Biochemist: This nanobody covers a patch of helices and loops on a bacterial HEPN domain-containing protein, a surface that mixes aromatic rings, acidic side chains and a few lysines. Here are the sequences, each numbered sequentially from its first residue.

Target: MTKDEHIDYWLKSADHDLSAAESLFQAKKYDWCLFIGHLVLEKTLKAIFVCANENKVPPKTHNLVKLAEVSLLGLTDEQKIFLDEVNDFNLETRYPDYKLEYYNSCTKEFTDKYLIKIKEYYKWLKSQIK

Starting nanobody, the first incumbent: QVQLQESGGGLVQPGGSLRLSCAASGLTVSKWPMGWFRQAPGKEREFVAMIQASSGITDYADSVKGRFTISRDNGKNTVYLQMDSLKPEDTAVYYCAAGRGPVWLSRRESGYDSWGQGTQVTVSS

Backbone model:
């Protein structure tokens, strides 16, 4: 897989996931929406990793802050903290026993606020490629 | 270590206003979720308001929505709770909290690791 094909793979996968997250929001599946929103940013950061690291295979981590660091992104403290907030939506790695509490906490208003910022970050992160 | 010091409580008439302050040391208020909880006599401590770290996303209990506003001043390392249109039902000890729990646990006491001593708010004629 060429570098450009590898970058395109991650970006297309991220685009597909963003479409899924928006559909899940419309279907009132807010917990799933935010879980997929995390994956959108993860895949976009993996594309940036491939670009910055000469087509190397991205790490198998779900930690967005770590992915940004190894992708050589110069993030502000505010940006790192936001990515760490989004990390919380990946329950499998941090909070596997909290699925019901997570589901109940993801109201429409909570989810909309995070989804808006996730989309802003997605757009900004994509602009960092090339 | 982390210390949270509430102030600004007192006696106020129904319809009045108060501003609570929570001065923090040992942490930076812009880097951790900050919340306000309250406990009326004989009742469980309940969620009032929270503000997220860098995102600044806020959330409120339904009972105070539209009347209370949480904010922060990073320069003073302080979180505020502006309480307007106060009702007798708002009478309680108000606690400031700071946490490292997940962002979706911010309405729960278990989402917060550090607590202030509380400040009394009494709404009475």
């Amino acid at each position: 897989m060429t570098k450009d094909e590898h970058i395109d793979y991650w970006l297309k996968s991220a685009d597909h996931d963003l479409s899924a997250a928006e559909s899940l929001f419309q279907a009132k599946k807010y917990d799933w929406c935010l879980f997929i929103g995390h994956l959108v940013l993860e895949k976009t950061l993996k594309a940036i990793f491939v670009c910055a690291n000469e087509n190397k295979v991205p790490p198998k981590t779900h930690n967005l802050v770590k992915l940004a660091e190894v992708s050589l992104l110069g993030l502000t403290d505010e940006q790192k903290i936001f990515l760490d907030e989004v990390n919380d939506f990946n329950l499998e790695t941090r909070y596997p026993d909290y699925k019901l509490e997570y589901y109940n906490s993801c109201t429409k208003e909570f989810t909309d606020k995070y989804l808006i910022k996730i989309k802003e970050y997605y757009k900004w992160l994509k602009s960092q490629i090339k | 270590q982390v210390q949270l010091q509430e102030s600004g409580g007192g006696l106020v008439q129904p319809g009045g206003s108060l501003r609570l302050s929570c001065a923090a040391s040992g942490l930076t208020v812009s880097k951790w979720p900050m919340g306000w909880f309250r406990q009326a006599p004989g009742k469980e401590r309940e969620f009032v308001a929270m503000i997220q770290a860098s995102s600044g996303i806020t959330d409120y209990a339904d009972s105070v929505k539209g009347r209370f506003t949480i904010s922060r001043d990073n320069g003073k390392n302080t979180v505020y709770l502006q309480m307007d249109s106060l009702k007798p039902e708002d009478t309680a000890v108000y606690y400031c909290a700071a946490g490292r729990g997940p962002v979706w646990l911010s309405r729960r006491e278990s989402g917060y690791d550090s607590w202030g001593q509380g400040t009394q708010v009494t709404v009475s004629s």

Structural biologist: Everything we say about structure or binding comes from computation; none of it has been measured. In the starting model, the binder's CDR3 sets Trp104 among target aromatics including Phe89, Tyr98 and Tyr102. CDR2 lies near target Glu85 and Lys113, and Lys31 in CDR1 forms a salt bridge with target Asp77.

Biochemist: The first step is R108S, in CDR3. Arg108 lies against target Glu101 and forms a salt bridge with it. How does the mutation affect the predicted favourability of binding?

Structural biologist: It is predicted to be essentially unaffected, so the incumbent stays. Ser108 has no lasting contact with the target. The inference is that this charge pair adds little overall.

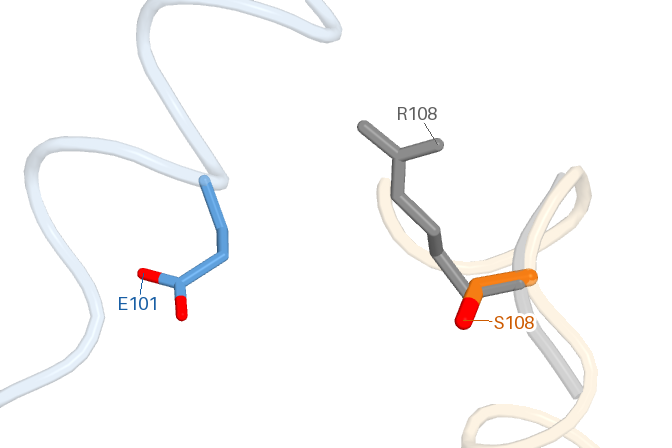
R108S in close-up, with the old side chain gray, the new one orange and target residue Glu101 blue. Only one of the repeated predictions is pictured each time, with dashes for its possible hydrogen bonds; a bond that most other predictions lack is treated as absent in the text.

Biochemist: Next is S54K/R108G. In CDR2, the Ser54 side chain hydrogen-bonds to the backbone of target Glu78 and touches Glu78 and Ile81; Arg108 still pairs with Glu101. Does the double mutant have better predicted affinity than the incumbent?

Structural biologist: No, poorer predicted affinity, and the incumbent stays. The model can't place either new residue reliably, so the contacts don't explain the loss. Lysine might be expected to suit the nearby glutamates, but that isn't borne out here. Losing Arg108 was neutral in the serine version, which casts some suspicion on Lys54, though it isn't tested alone.

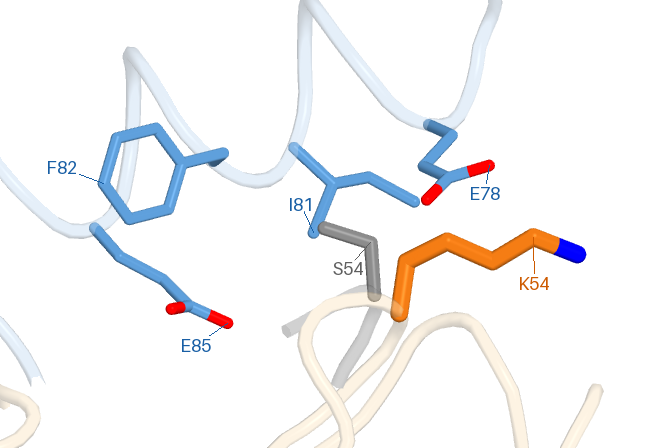
S54K in close-up, with target residues Glu78, Ile81, Phe82 and Glu85.

Biochemist: The same CDR2 position now becomes glycine: S54G, which gives up the serine side chain and its contacts with Glu78 and Ile81. Rate it on predicted binding: helps, hurts, or neutral?

Structural biologist: Helps, by prediction, and S54G becomes the incumbent. The backbone of Gly54 now hydrogen-bonds to target Glu85. Neighbouring Ser55 makes a backbone hydrogen bond to Glu85 too, and touches Phe82. Probably, with no side chain to fit in, the loop can settle better against the target.

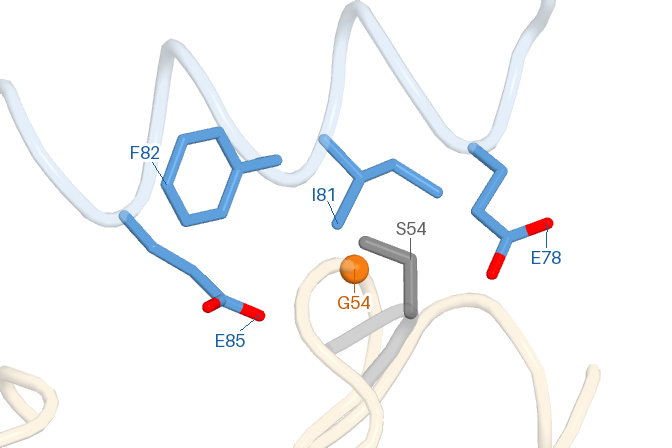
S54G in close-up, with target residues Glu78, Ile81, Phe82 and Glu85.

Biochemist: Then V103I, in CDR3. Val103 sits against target Glu85, Phe89 and Tyr114, and its backbone hydrogen-bonds to Asp88. Which label fits the predicted effect: beneficial, detrimental, or neutral?

Structural biologist: Detrimental, in the model's ranking; the incumbent stays. Ile103 keeps all those contacts and adds Asp88 and Phe110, yet the Ser55 backbone bond to Glu85 disappears. More contact isn't automatically better: the extra carbon may crowd a site that valine already fills.

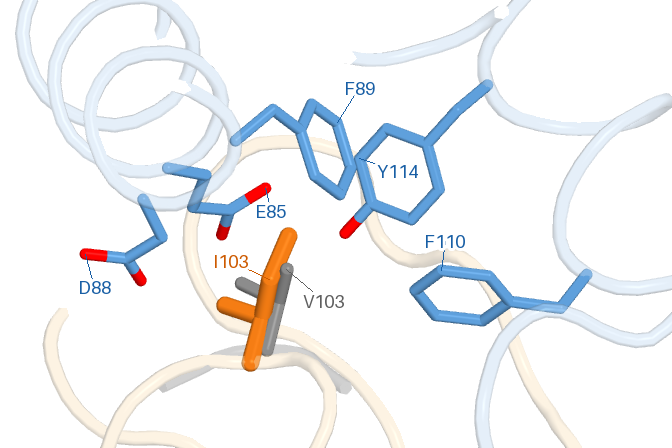
V103I in close-up, with target residues Glu85, Asp88, Phe89, Phe110 and Tyr114.

Biochemist: T58A/W104Y is next. Thr58, in CDR2, offers a backbone hydrogen bond to target Lys113. Trp104 is the large CDR3 anchor: it touches Asp88, Phe89, Leu91, Tyr95, Tyr98, Glu101, Tyr102 and Phe110, its side chain hydrogen-bonds to the backbone of Asp88, and its own backbone bonds to Ser105. What happens to the predicted favourability of binding?

Structural biologist: It goes down, according to the prediction, and the incumbent stays. Ala58 keeps its backbone bond, but Tyr104 reaches only Tyr98, Glu101 and Tyr102. A smaller ring probably leaves much of the aromatic pocket unfilled, although the pair doesn't isolate either mutation.

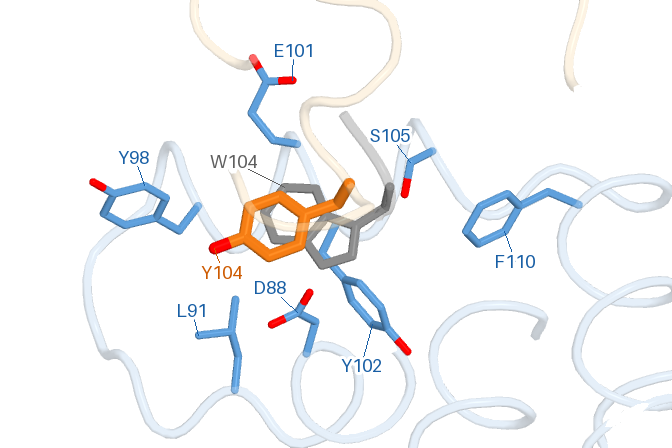
W104Y in close-up, with target residues Asp88, Leu91, Tyr98, Glu101, Tyr102, Ser105 and Phe110.

Biochemist: I57A/W104F changes the same anchor, along with Ile57 in CDR2, which rests against target Lys113 and Tyr114. Is its predicted affinity better than the incumbent's?

Structural biologist: No, much poorer predicted affinity; the incumbent stays. The whole binder is placed differently, with Ala57 near Asp77, Lys80 and Ile81, and Phe104 touching only Asp88 and Tyr102. Both replacements are smaller, which may weaken the original placement, but the blame can't be divided between them.

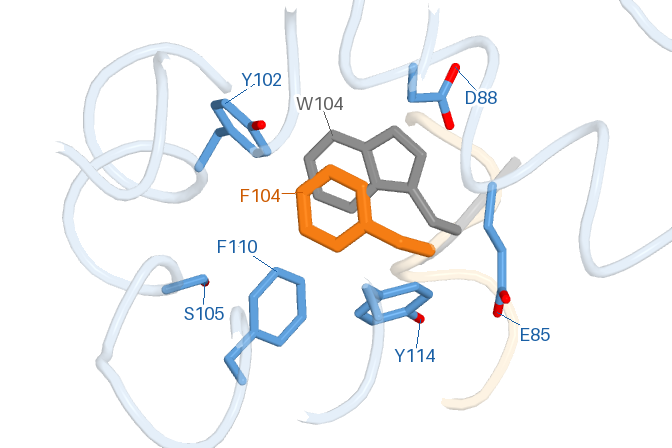
W104F in close-up, the old binder laid onto the new pose, with target residues Glu85, Asp88, Tyr102, Ser105, Phe110 and Tyr114.

Biochemist: W104R tests the anchor position alone, swapping the broad aromatic ring and its many contacts for a charged chain. Helps, hurts, or neutral, as predicted?

Structural biologist: Hurts, with a large predicted loss, so the incumbent stays. Arg104 touches only Tyr102, and Pro102 of the binder lets go of Asp88 and Tyr95. Arg108 regains its salt bridge with Glu101, but that doesn't rescue the design. A charged side chain is likely a poor substitute for tryptophan among so many rings.

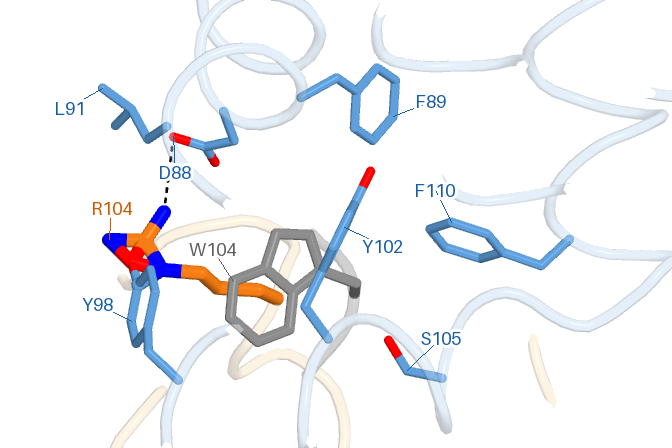
W104R in close-up, with target residues Asp88, Phe89, Leu91, Tyr98, Tyr102, Ser105 and Phe110.

Biochemist: P33A/I57Y comes next. Pro33, in CDR1, has no lasting target contact, while Ile57 rests on Lys113 and Tyr114. Is the pair predicted to be beneficial, detrimental, or neutral?

Structural biologist: Beneficial, by prediction, and the incumbent now carries S54G, P33A and I57Y. Tyr57 lies against target Glu109, Phe110 and Lys113. Gln52 gains contact with Glu85, and the Ser55 side chain now hydrogen-bonds to Tyr114 instead of Glu85. Ala33 still touches nothing steadily. Tyrosine's larger aromatic surface is a plausible reason, but the two mutations aren't separated.

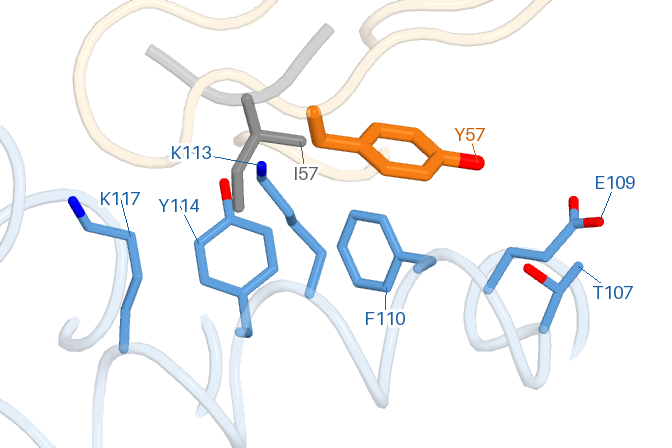
I57Y in close-up, with target residues Thr107, Glu109, Phe110, Lys113, Tyr114 and Lys117.

Biochemist: Now Q52M, in CDR2, where Gln52 lies against target Glu85. How does predicted favourability change?

Structural biologist: It is predicted to be about unaffected; the incumbent stays. Met52 keeps the Glu85 contact, which fits a neutral result. Trp104 loses both its hydrogen bonds in this model, and the contacts don't show why that costs nothing.

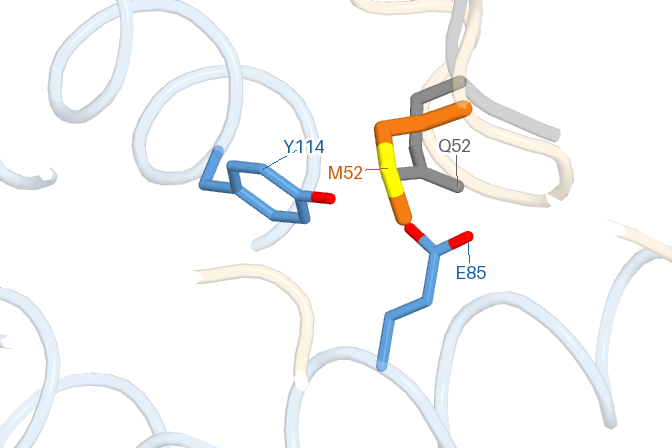
Q52M in close-up, with target residues Glu85 and Tyr114.

Biochemist: A53P/P102R touches two loops. Ala53, in CDR2, makes only marginal contact with Ile81 and Glu85; Pro102, in CDR3, rests on Tyr95. Better predicted affinity than the incumbent?

Structural biologist: No, about equal predicted affinity, and the incumbent stays. Pro53 lies against Ile81, while Arg102 forms a salt bridge with target Asp88. Against that, Pro102's contact with Tyr95 and Gln52's with Glu85 are gone. Gains and losses may simply offset each other.

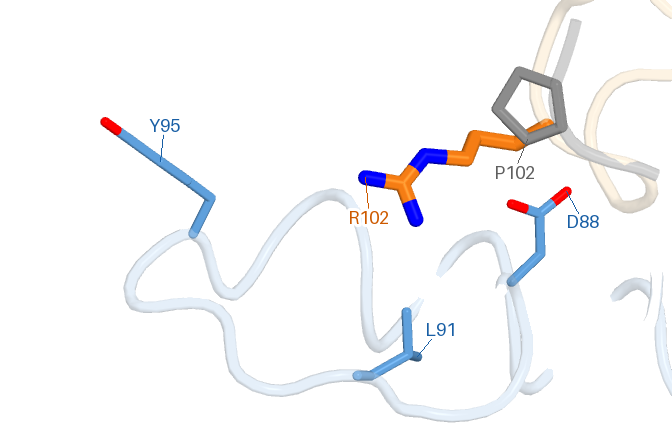
P102R in close-up, with target residues Asp88, Leu91 and Tyr95.

Biochemist: Q52M/V103I joins two mutations seen separately. Gln52 touches Glu85; Val103 now touches Glu85, Asp88, Phe89, Phe110 and Tyr114. Helps, hurts, or neutral in the prediction?

Structural biologist: Hurts, as predicted, so the incumbent stays. Met52 and Ile103 keep the contacts of the residues they replace. Since Q52M alone was neutral, isoleucine is the likelier cause, in line with its earlier result; its extra bulk remains the simplest guess.

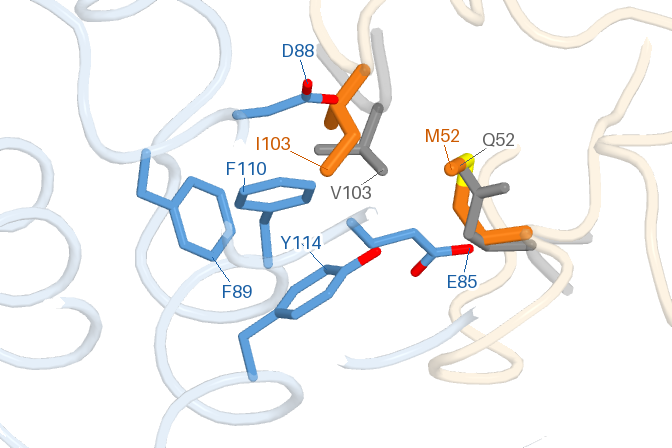
V103I and Q52M in close-up, with target residues Glu85, Asp88, Phe89, Phe110 and Tyr114.

Biochemist: A53P on its own, then, replacing that marginal alanine. Beneficial, detrimental, or neutral, by prediction?

Structural biologist: Neutral, by prediction; the incumbent stays. Pro53 rests on Ile81, but Gln52 again loses Glu85. One modest contact seems to be traded for another.

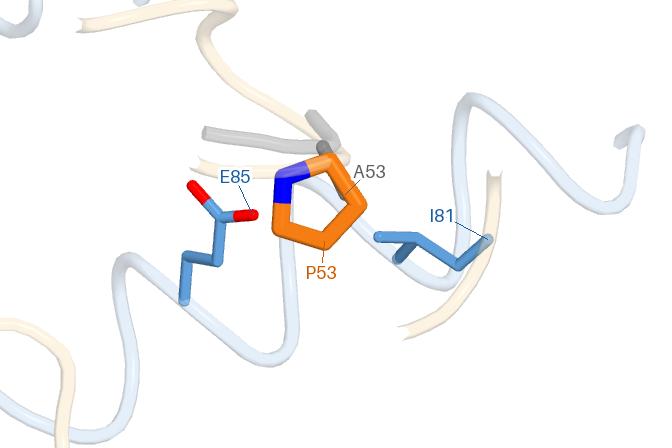
A53P in close-up, with target residues Ile81 and Glu85.

Biochemist: W104R returns, now on the newer incumbent, where Trp104 touches Leu91, Tyr95, Tyr98, Glu101 and Tyr102 and keeps its bonds to Asp88 and Ser105. Where does predicted favourability go?

Structural biologist: It goes down, with a large predicted drop, and the incumbent stays. Arg104 again reaches only Tyr102, and Val103 loses Phe89. The gains elsewhere don't make up for losing the aromatic anchor, probably for the same reason as before.

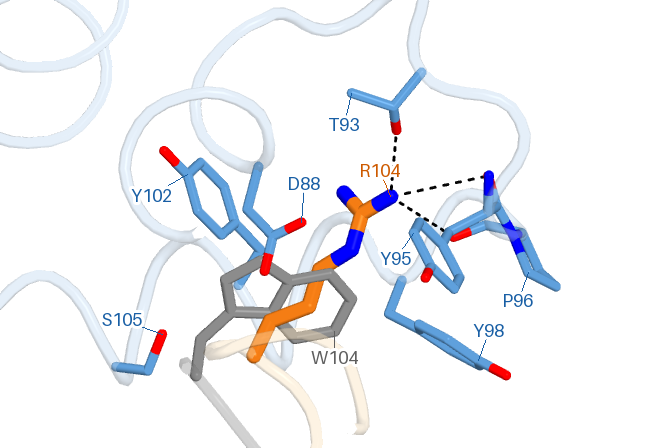
W104R in close-up, with target residues Asp88, Thr93, Tyr95, Pro96, Tyr98, Tyr102 and Ser105.

Biochemist: P102R alone gives up proline's contact with Tyr95. Does it have better predicted affinity than the incumbent?

Structural biologist: No, about equal predicted affinity; the incumbent stays. Arg102 lies against Asp88, this time without a steady salt bridge, and Trp104 loses its side-chain bond to the Asp88 backbone. Attraction to the acid may be offset by what is lost.

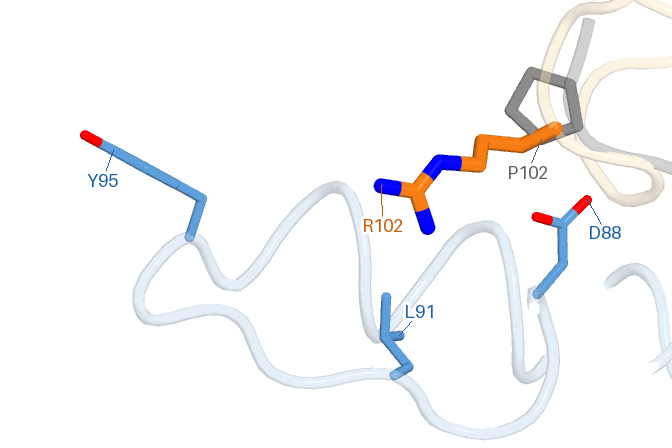
P102R in close-up, with target residues Asp88, Leu91 and Tyr95.

Biochemist: S55D changes CDR2, where Ser55 hydrogen-bonds to Glu85 through its backbone and to Tyr114 through its side chain. Rate the prediction: helps, hurts, or neutral?

Structural biologist: Hurts, with a large predicted loss, and the incumbent stays. Asp55 gains a salt bridge with target Lys117, but its contacts with Glu85 and Tyr114 vanish, as does Gly54's bond to Glu85. A negative charge is probably unwelcome so close to Glu85.

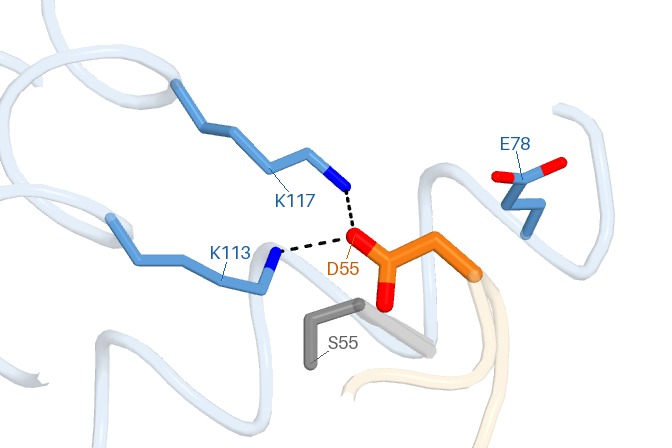
S55D in close-up, the old binder laid onto the new pose, with target residues Glu78, Lys113 and Lys117.

Biochemist: Which design ends up on top?

Structural biologist: The one carrying P33A, S54G and I57Y, predicted to bind far better than the start, with moderate confidence in its modelled interface.

Final nanobody: QVQLQESGGGLVQPGGSLRLSCAASGLTVSKWAMGWFRQAPGKEREFVAMIQAGSGYTDYADSVKGRFTISRDNGKNTVYLQMDSLKPEDTAVYYCAAGRGPVWLSRRESGYDSWGQGTQVTVSS

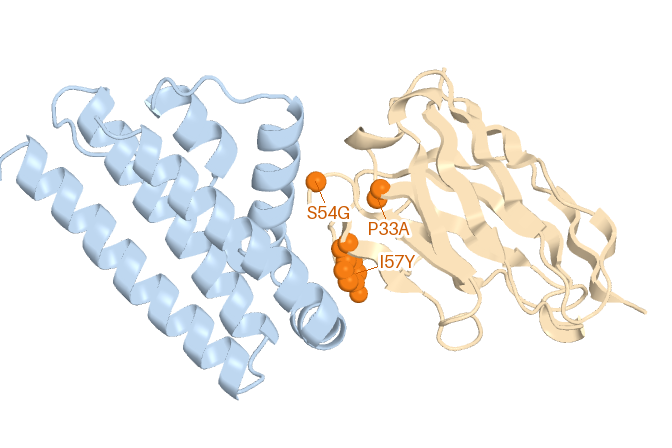
The whole final complex, target pale blue and binder pale orange, with the side chains that differ from the start as orange spheres.

Biochemist: So what does this target want from a binder?

Structural biologist: Above all, the predictions favor tryptophan at 104, amid Leu91, Tyr95, Tyr98 and Tyr102. Arginine there is heavily penalized, and tyrosine and phenylalanine fare badly too, though only in combination with other mutations. At 103 they favor valine over the bulkier isoleucine.

Biochemist: And CDR2?

Structural biologist: Beside Glu85, they favor glycine at 54 and a small, uncharged serine at 55; avoid aspartate at 55, even with Lys117 in reach. Tyrosine at 57 looks good against Phe110 and Lys113, but it arrived with P33A, so that lesson is provisional. Positions 52, 53 and 102 tolerate the swaps tried, and serine can replace Arg108. Lys31 pairs with Asp77 throughout the favored designs, but no step tests it.